# Substitutions in a nanobody against an Aeromonas veronii antirestriction protein

Target, the antirestriction protein of Aeromonas veronii: MLSIRGGSWEYCEDSLTGTWYMRPVDTSQSIHIAVFGNFFDEKVSPDAAGVIVTLFALNTLCYRFQNEPKVFEAFERLKEFAAKHQEGGAIYRAID

Starting nanobody, numbered sequentially along the chain: QVQLQESGGGLVQAGGSLRLSCATSTHILSLYAIAWFRQAPGKEREFVAVLKLISGIADYANSVKNRFTISRDNAKNTVYLQMNSLKPEDTAVYYCAATYLFSYSYEEGSFNNWGQGTQVTVSS

The two are predicted to dock like this:
Amino acid sequence: MLSIRGGSWEYCEDSLTGTWYMRPVDTSQSIHIAVFGNFFDEKVSPDAAGVIVTLFALNTLCYRFQNEPKVFEAFERLKEFAAKHQEGGAIYRAID
Amino acid sequence: QVQLQESGGGLVQAGGSLRLSCATSTHILSLYAIAWFRQAPGKEREFVAVLKLISGIADYANSVKNRFTISRDNAKNTVYLQMNSLKPEDTAVYYCAATYLFSYSYEEGSFNNWGQGTQVTVSS
Repeated sequence: MLSIRGGSWEYCEDSLTGTWYMRPVDTSQSIHIAVFGNFFDEKVSPDAAGVIVTLFALNTLCYRFQNEPKVFEAFERLKEFAAKHQEGGAIYRAID
Repeated sequence: QVQLQESGGGLVQAGGSLRLSCATSTHILSLYAIAWFRQAPGKEREFVAVLKLISGIADYANSVKNRFTISRDNAKNTVYLQMNSLKPEDTAVYYCAATYLFSYSYEEGSFNNWGQGTQVTVSS
């Protein structure tokens, strides 16, 4: 289970690849992410938190809407983006 | 859609060993996990082992723990199941299965890409 509290979120996009995710607008503080299924429990930057949350959302949508190739393409692009992210290690531990 | 091909099954005496291979049509690091399932005659398909392909973390059914080892060769795009100390109860068709999506439940429904299976028969 992924736990998130309120605040404003913004759309982010890598114009080269079309990779997108949502992230918190407030970048002043680290975000605490706890994932029940793998016991991940760490603080990450707001950008990394956005990537993690968006990956979980897309993963759920892929299971729910298996005939929607655009959802799977978005999921795969964001996974590749995460692999190259400064906090890629934490992101991949969170989704592992 | 990834294609999966199992090999390495056969007839072996109890106490013996076999190594199964699961070759994939894609780079295995593009997959989240590969698992082995097995189905004995008249029984439901059951989980045997899983390998998470980025982290290398493996997990096993209790009935095979300490006897079976799942591993991989990234250059060959292949996952292996080393089966030691085989028992007649291990007789089954063994299937490899893969998913691109992360899941914390390794039920059949978590995997949407399946091989054709390879027969393992353990005689007493």

All structures and binding outcomes here were predicted by computer, and none was measured.

## The CDR2 and CDR3 contacts

The first candidate carried S55->R in the binder's CDR2, where serine had hydrogen-bonded to target D96. Judged against the starting design, its predicted hold on the target was far looser. No reliable bound arrangement emerged, so contacts could not explain why arginine fared badly beside an acidic residue. S55 was kept.

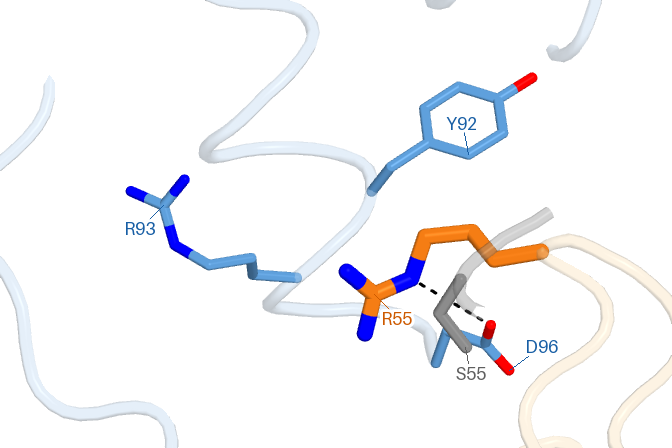
Binder S55->R, with the old side chain in gray, the new one in orange, and target Y92, R93 and D96 in blue. Throughout, dashed lines are the polar contacts of just the one model drawn; some don't hold up in repeat predictions, and the text doesn't count them.

In CDR3, F102->Y added a hydroxyl to a ring that lay against target L55, F56, N59, F75 and I95. This yielded a binder predicted to grip less firmly. Y102 kept a backbone hydrogen bond to target N59 but packed only against N59 and I95, and binder Y104 lost contacts with target I95 and D96. The hydroxyl probably suited this largely nonpolar pocket poorly.

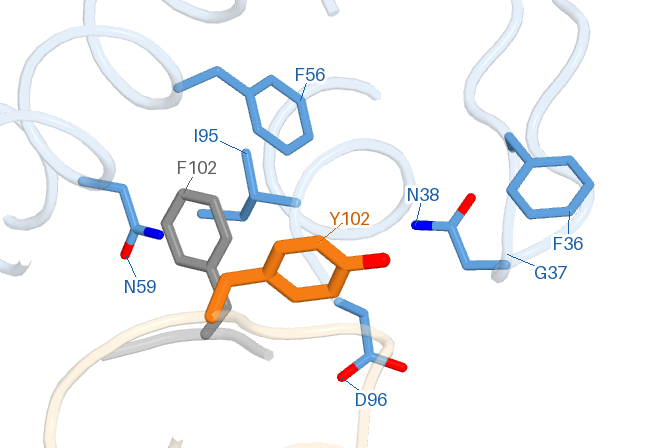
Binder F102->Y near target F56, N59, I95 and D96.

The next candidate combined S30->D in CDR1 with Y100->F in CDR3. The serine had grazed target E76 and K79, and the tyrosine had rested on target F72. The pair was predicted to be roughly neutral for binding and was not adopted. D30 only brushed K79, while F100 stayed on F72 and gained a backbone hydrogen bond to K79, suggesting a largely preserved interface.

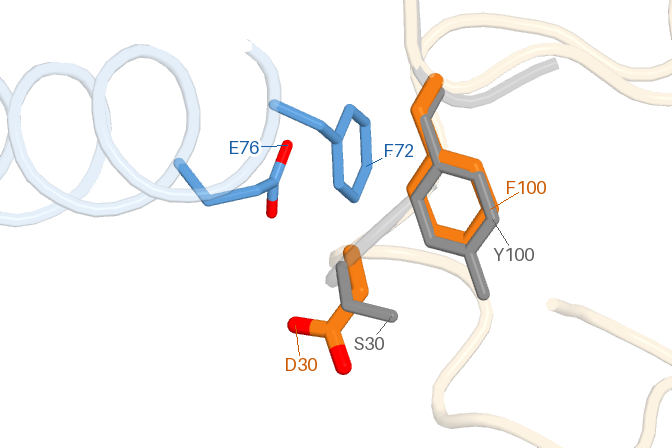
Binder S30->D and Y100->F, with target F72 and E76.

Y104->R replaced a CDR3 tyrosine that contacted target V35, G37, N38 and D96 and hydrogen-bonded to the backbone of target I95. The prediction indicated a large setback. The binder could no longer be placed with confidence, perhaps because a flexible, charged side chain could not reproduce the ring's packing.

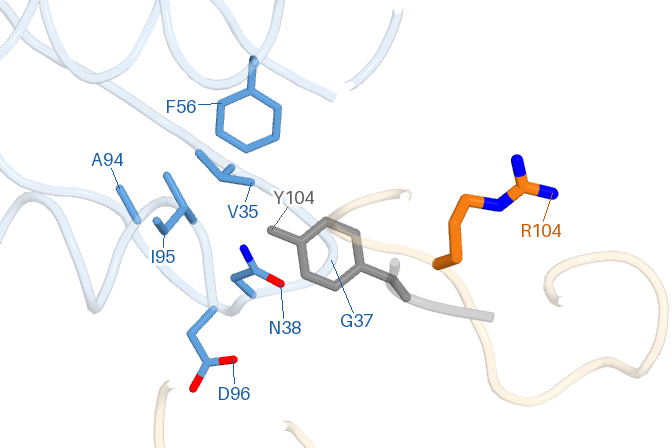
Binder Y104->R near target V35, G37, N38, I95 and D96.

Y104->D put a short acidic side chain in place of the same ring, between the target's G37 loop and D96. The change decreased predicted affinity. D104 made no persistent contact, although binder F102 gained a backbone hydrogen bond to target Y63. Lost packing was the likely cause, possibly compounded by repulsion from D96.

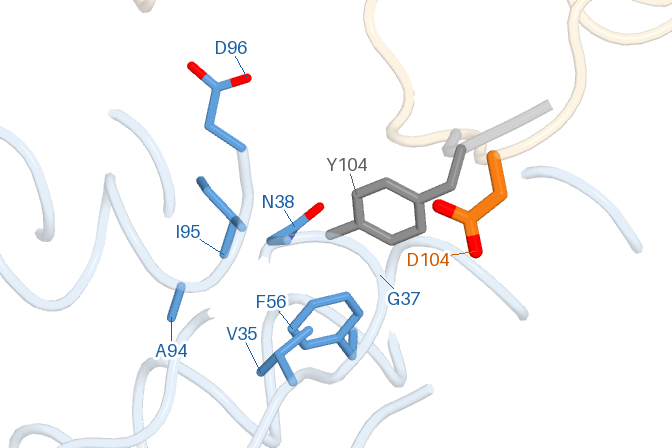
Binder Y104->D near target V35, G37, N38, I95 and D96.

Y100->F was then made alone, removing the hydroxyl from the binder ring that rested on target F72. Relative to the starting design, computed affinity fell sharply, and no dependable complex was found. The contacts did not explain why the same substitution had been tolerated alongside S30->D.

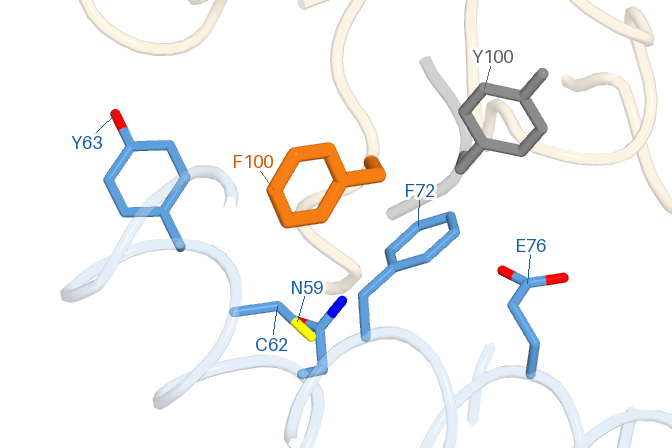
Binder Y100->F near target Y63, F72 and E76.

I54->G removed a CDR2 side chain that leaned on target Y92, while F102->L replaced the CDR3 ring in the pocket around target F56 and F75. This candidate's modelled hold was far looser, and its position on the target was uncertain. Reduced nonpolar surface or a more flexible CDR2 could have contributed, but neither substitution could be singled out.

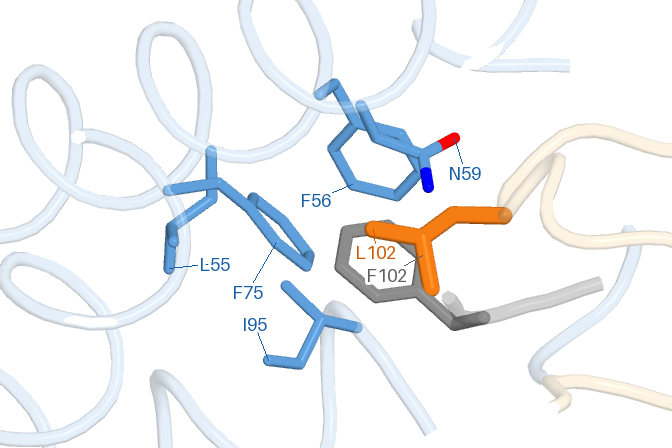
Binder F102->L among target L55, F56, N59, F75 and I95.

L101->Y enlarged a CDR3 residue seated against C62, Y63, F72 and F75 on the target's helices. The resulting binder was expected to grip less firmly, so the starting sequence remained the best design so far. Y101 reached the same partners, and binder S30 gained a backbone hydrogen bond to target K79. However, binder S110 lost its bond to target Y63, and binder K52 its packing against target D96. The larger ring may have shifted the binder.

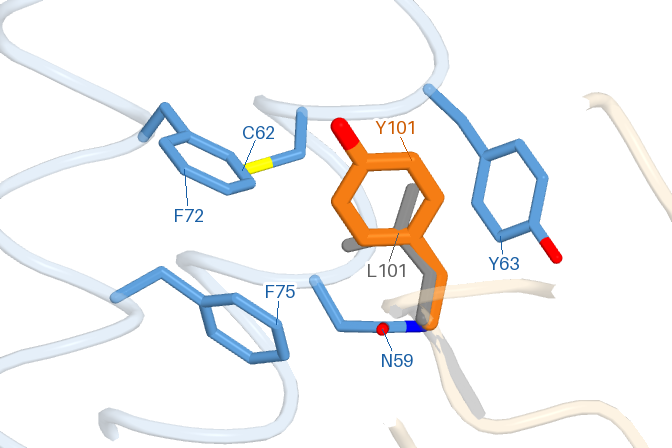
Binder L101->Y against target C62, Y63, F72 and F75.

## CDR2 beside target Y92 and D96

I57->R changed a CDR2 residue that only brushed target D96. It was predicted to help binding and was carried forward. R57 also made only glancing contact with D96, but binder Y104 gained a hydrogen bond to that residue's backbone, while binder K52 lost its bond and packing there. Attraction to the acidic end of the target chain was a plausible reason, though direct contacts explained little.

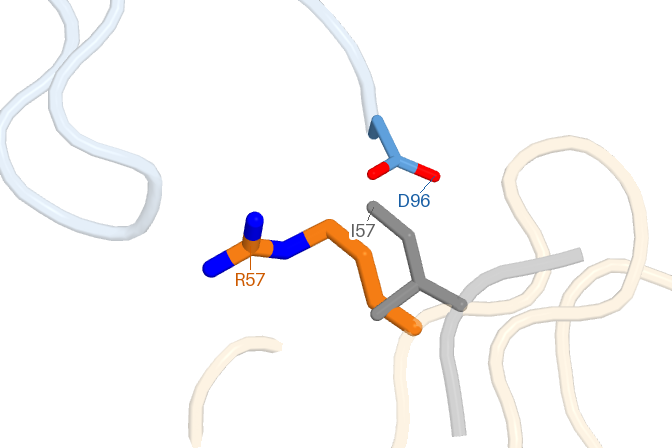
Binder I57->R beside target D96.

On that background, I54->R replaced the isoleucine lying against target Y92. The prediction marked an improvement, and the best design so far now held both arginines. R54 still lay against Y92, so no new partner accounted for the gain. Arginine can stack its charged group on an aromatic ring, which may have suited this site.

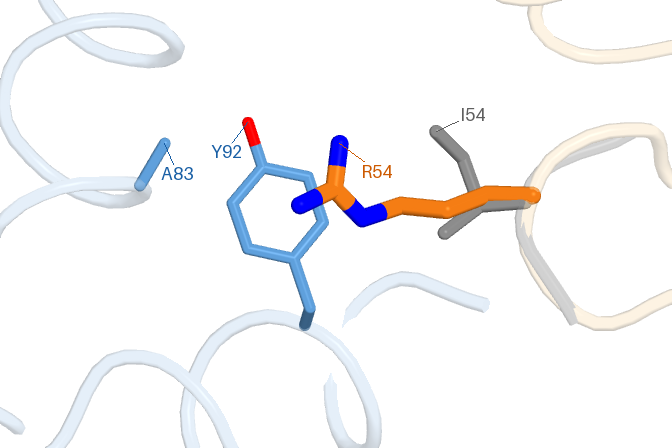
Binder I54->R with target A83 and Y92.

## Along the target's helices

Y100->M exchanged the binder ring on target F72 for a flexible nonpolar chain. The change left predicted affinity essentially unaltered and was not retained. M100 also packed against F72, suggesting that this contact did not require an aromatic partner.

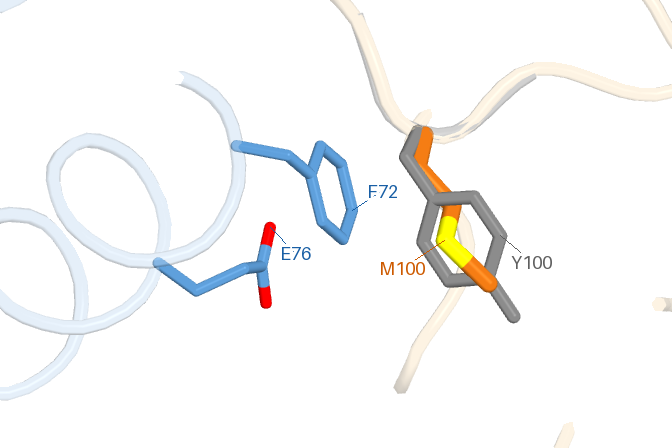
Binder Y100->M with target F72 and E76.

S55->Y placed a large ring where the binder's serine hydrogen-bonded to target D96. With the best design so far as reference, computed affinity was about maintained, and serine stayed. Y55 gave up the hydrogen bond but spread across target Y92, R93 and D96. The added packing may have offset the lost bond.

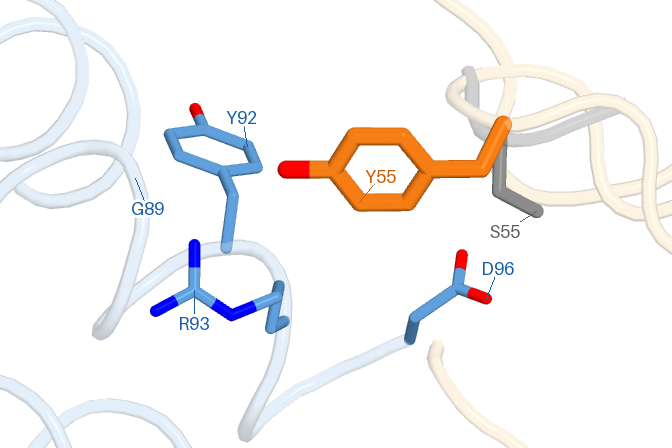
Binder S55->Y near target G89, Y92, R93 and D96.

Y100->K and F102->I were made together in CDR3. Y100 had rested on target F72, while F102 had contacted target L55, F56, N59, F75 and I95, with backbone hydrogen bonds to N59 and Y63. Judged against the best design so far, the predicted hold was firmer, and both substitutions were adopted.

K100 kept the F72 contact and added a backbone hydrogen bond to target K79. I102 lost the L55 contact and the Y63 bond but retained the rest. Binder Y104 gained packing against target V35 and a hydrogen bond to N38, while giving up its bond to I95. A compact hydrophobic residue may have let the loop settle differently, but the credit belonged to the pair.

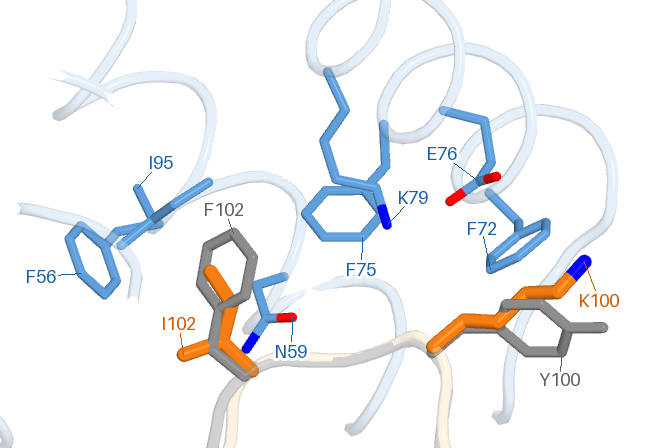
Binder Y100->K and F102->I with target F56, N59, F72, F75, K79 and I95.

## The centre of CDR3

I102->Q introduced an amide where the binder's isoleucine nestled among target F56, N59, F75 and I95. It yielded a binder predicted to grip far less firmly. Q102 kept the backbone bond to N59 and bonded to the backbone of target D96, but its packing vanished, and binder Y104 stopped packing against target V35 and D96. A new hydrogen bond apparently could not repay the loss of nonpolar contact.

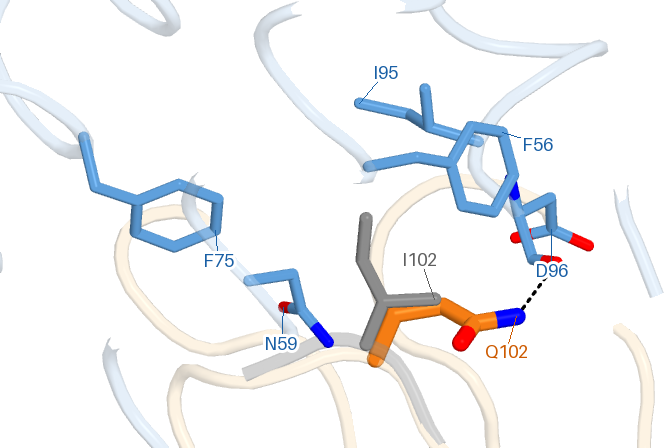
Binder I102->Q among target F56, N59, F75, I95 and D96.

Y104->N shortened a binder residue that now lay against target V35, G37, F56 and D96, with hydrogen bonds to N38 and the D96 backbone. It was predicted to hinder binding and was set aside. N104 reached only G37, although binder Y32 gained a bond to the D96 backbone. As with aspartate, a small polar side chain probably covered too little of this surface.

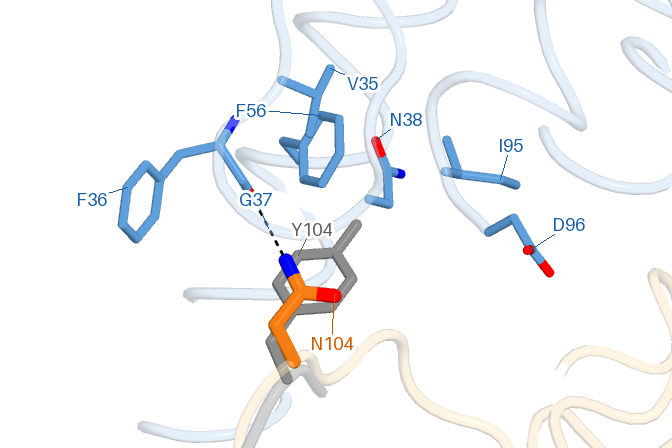
Binder Y104->N near target V35, G37, N38, F56 and D96.

Another candidate paired L101->R with S103->Q. The leucine had sat against target C62, Y63, F72 and F75, and the serine had just skimmed Y63. The pair was predicted to be a severe setback, and no trustworthy binding geometry resulted. Placing a charge in the leucine's nonpolar site was a plausible cause, but neither substitution was tested alone.

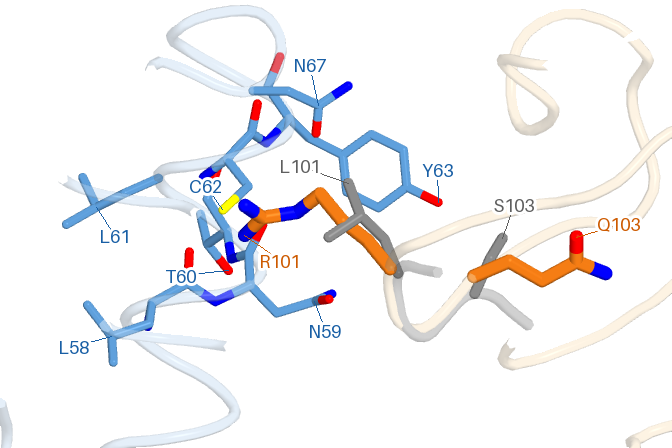
Binder L101->R and S103->Q, overlaid on the earlier design's pose, near target N59, C62, Y63 and N67.

Y104->L put an aliphatic side chain in place of the binder ring spanning target V35, G37, F56 and D96. Expected affinity scarcely changed, and tyrosine was kept. L104 contacted G37 and F56, while hydrogen bonds involving backbone atoms formed from binder Y32, K52 and I102 to target I95, D96 and Y63, respectively. Leucine reached F56 where asparagine had not, suggesting that nonpolar bulk mattered more here than the hydroxyl.

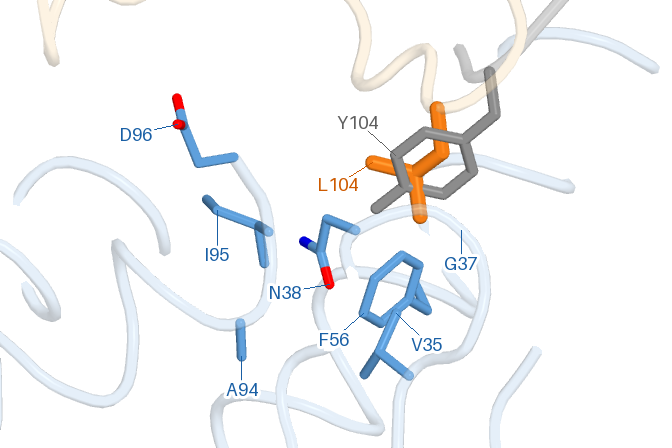
Binder Y104->L near target V35, G37, F56 and D96.

## CDR2 and the target's acidic terminus

S55->T was combined with the reversion R57->I. Binder S55 had hydrogen-bonded to target D96, and R57 had lightly touched target N38 and D96. Relative to the best design so far, predicted affinity decreased greatly, and the pair was discarded. T55 kept the bond and packed against D96, I57 grazed it, and binder Y104 regained its bond to the backbone of target I95. These contacts did not explain the fall. Losing the arginine's charge may have contributed, but threonine's effect was not isolated.

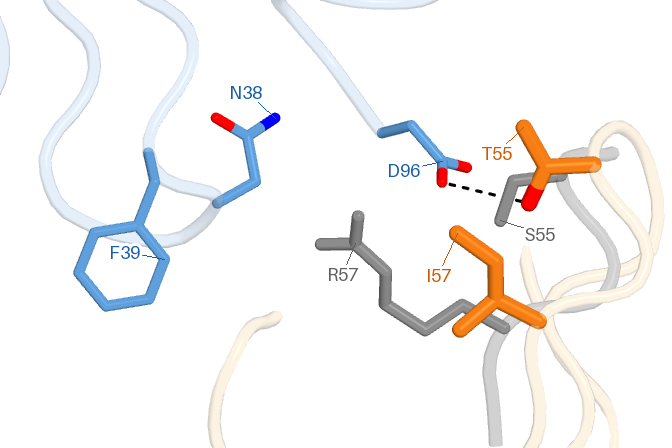
Binder S55->T and R57->I with target N38, F39 and D96.

## The whole interface

The best design overall carried I54->R, I57->R, Y100->K and F102->I, and was predicted to bind far better than the starting nanobody, in a confidently modelled complex.

Its sequence: QVQLQESGGGLVQAGGSLRLSCATSTHILSLYAIAWFRQAPGKEREFVAVLKLRSGRADYANSVKNRFTISRDNAKNTVYLQMNSLKPEDTAVYYCAATKLISYSYEEGSFNNWGQGTQVTVSS

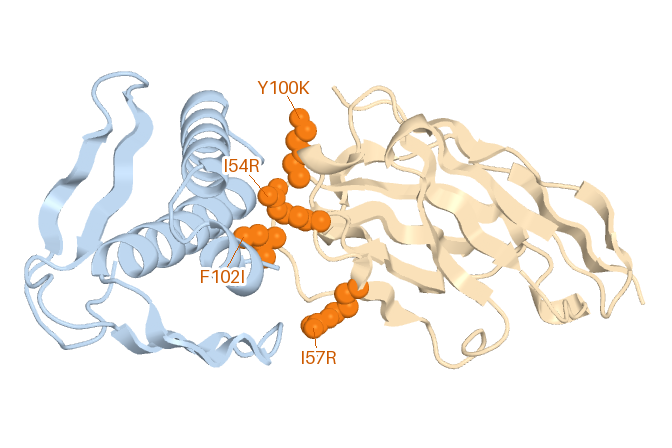
The whole final complex, with the target in pale blue, the binder in pale orange and the side chains that differ from the start as orange spheres.

The predictions favored an interface carried by hydrophobic side chains at binder positions 101, 102 and 104. Leucine suited 101, against target C62, Y63, F72 and F75. Position 102 took phenylalanine or, better when paired with K100, isoleucine, in the pocket formed by target F56, F75 and I95, with its backbone bonded to N59. Position 104 called for enough nonpolar bulk to reach target G37 and F56, which tyrosine or leucine supplied. Position 100 accepted several side chains able to lie against target F72, although phenylalanine introduced alone fared badly.

In CDR2, the predictions favored arginine at 54 beside target Y92 and at 57 near target D96, with serine or tyrosine at 55. That preference for positive charge was local, since arginine was strongly disfavored at 55 and 104, and at 101 when combined with Q103. The predictions also argued against tyrosine at 101, tyrosine or glutamine at 102, and short polar side chains at 104.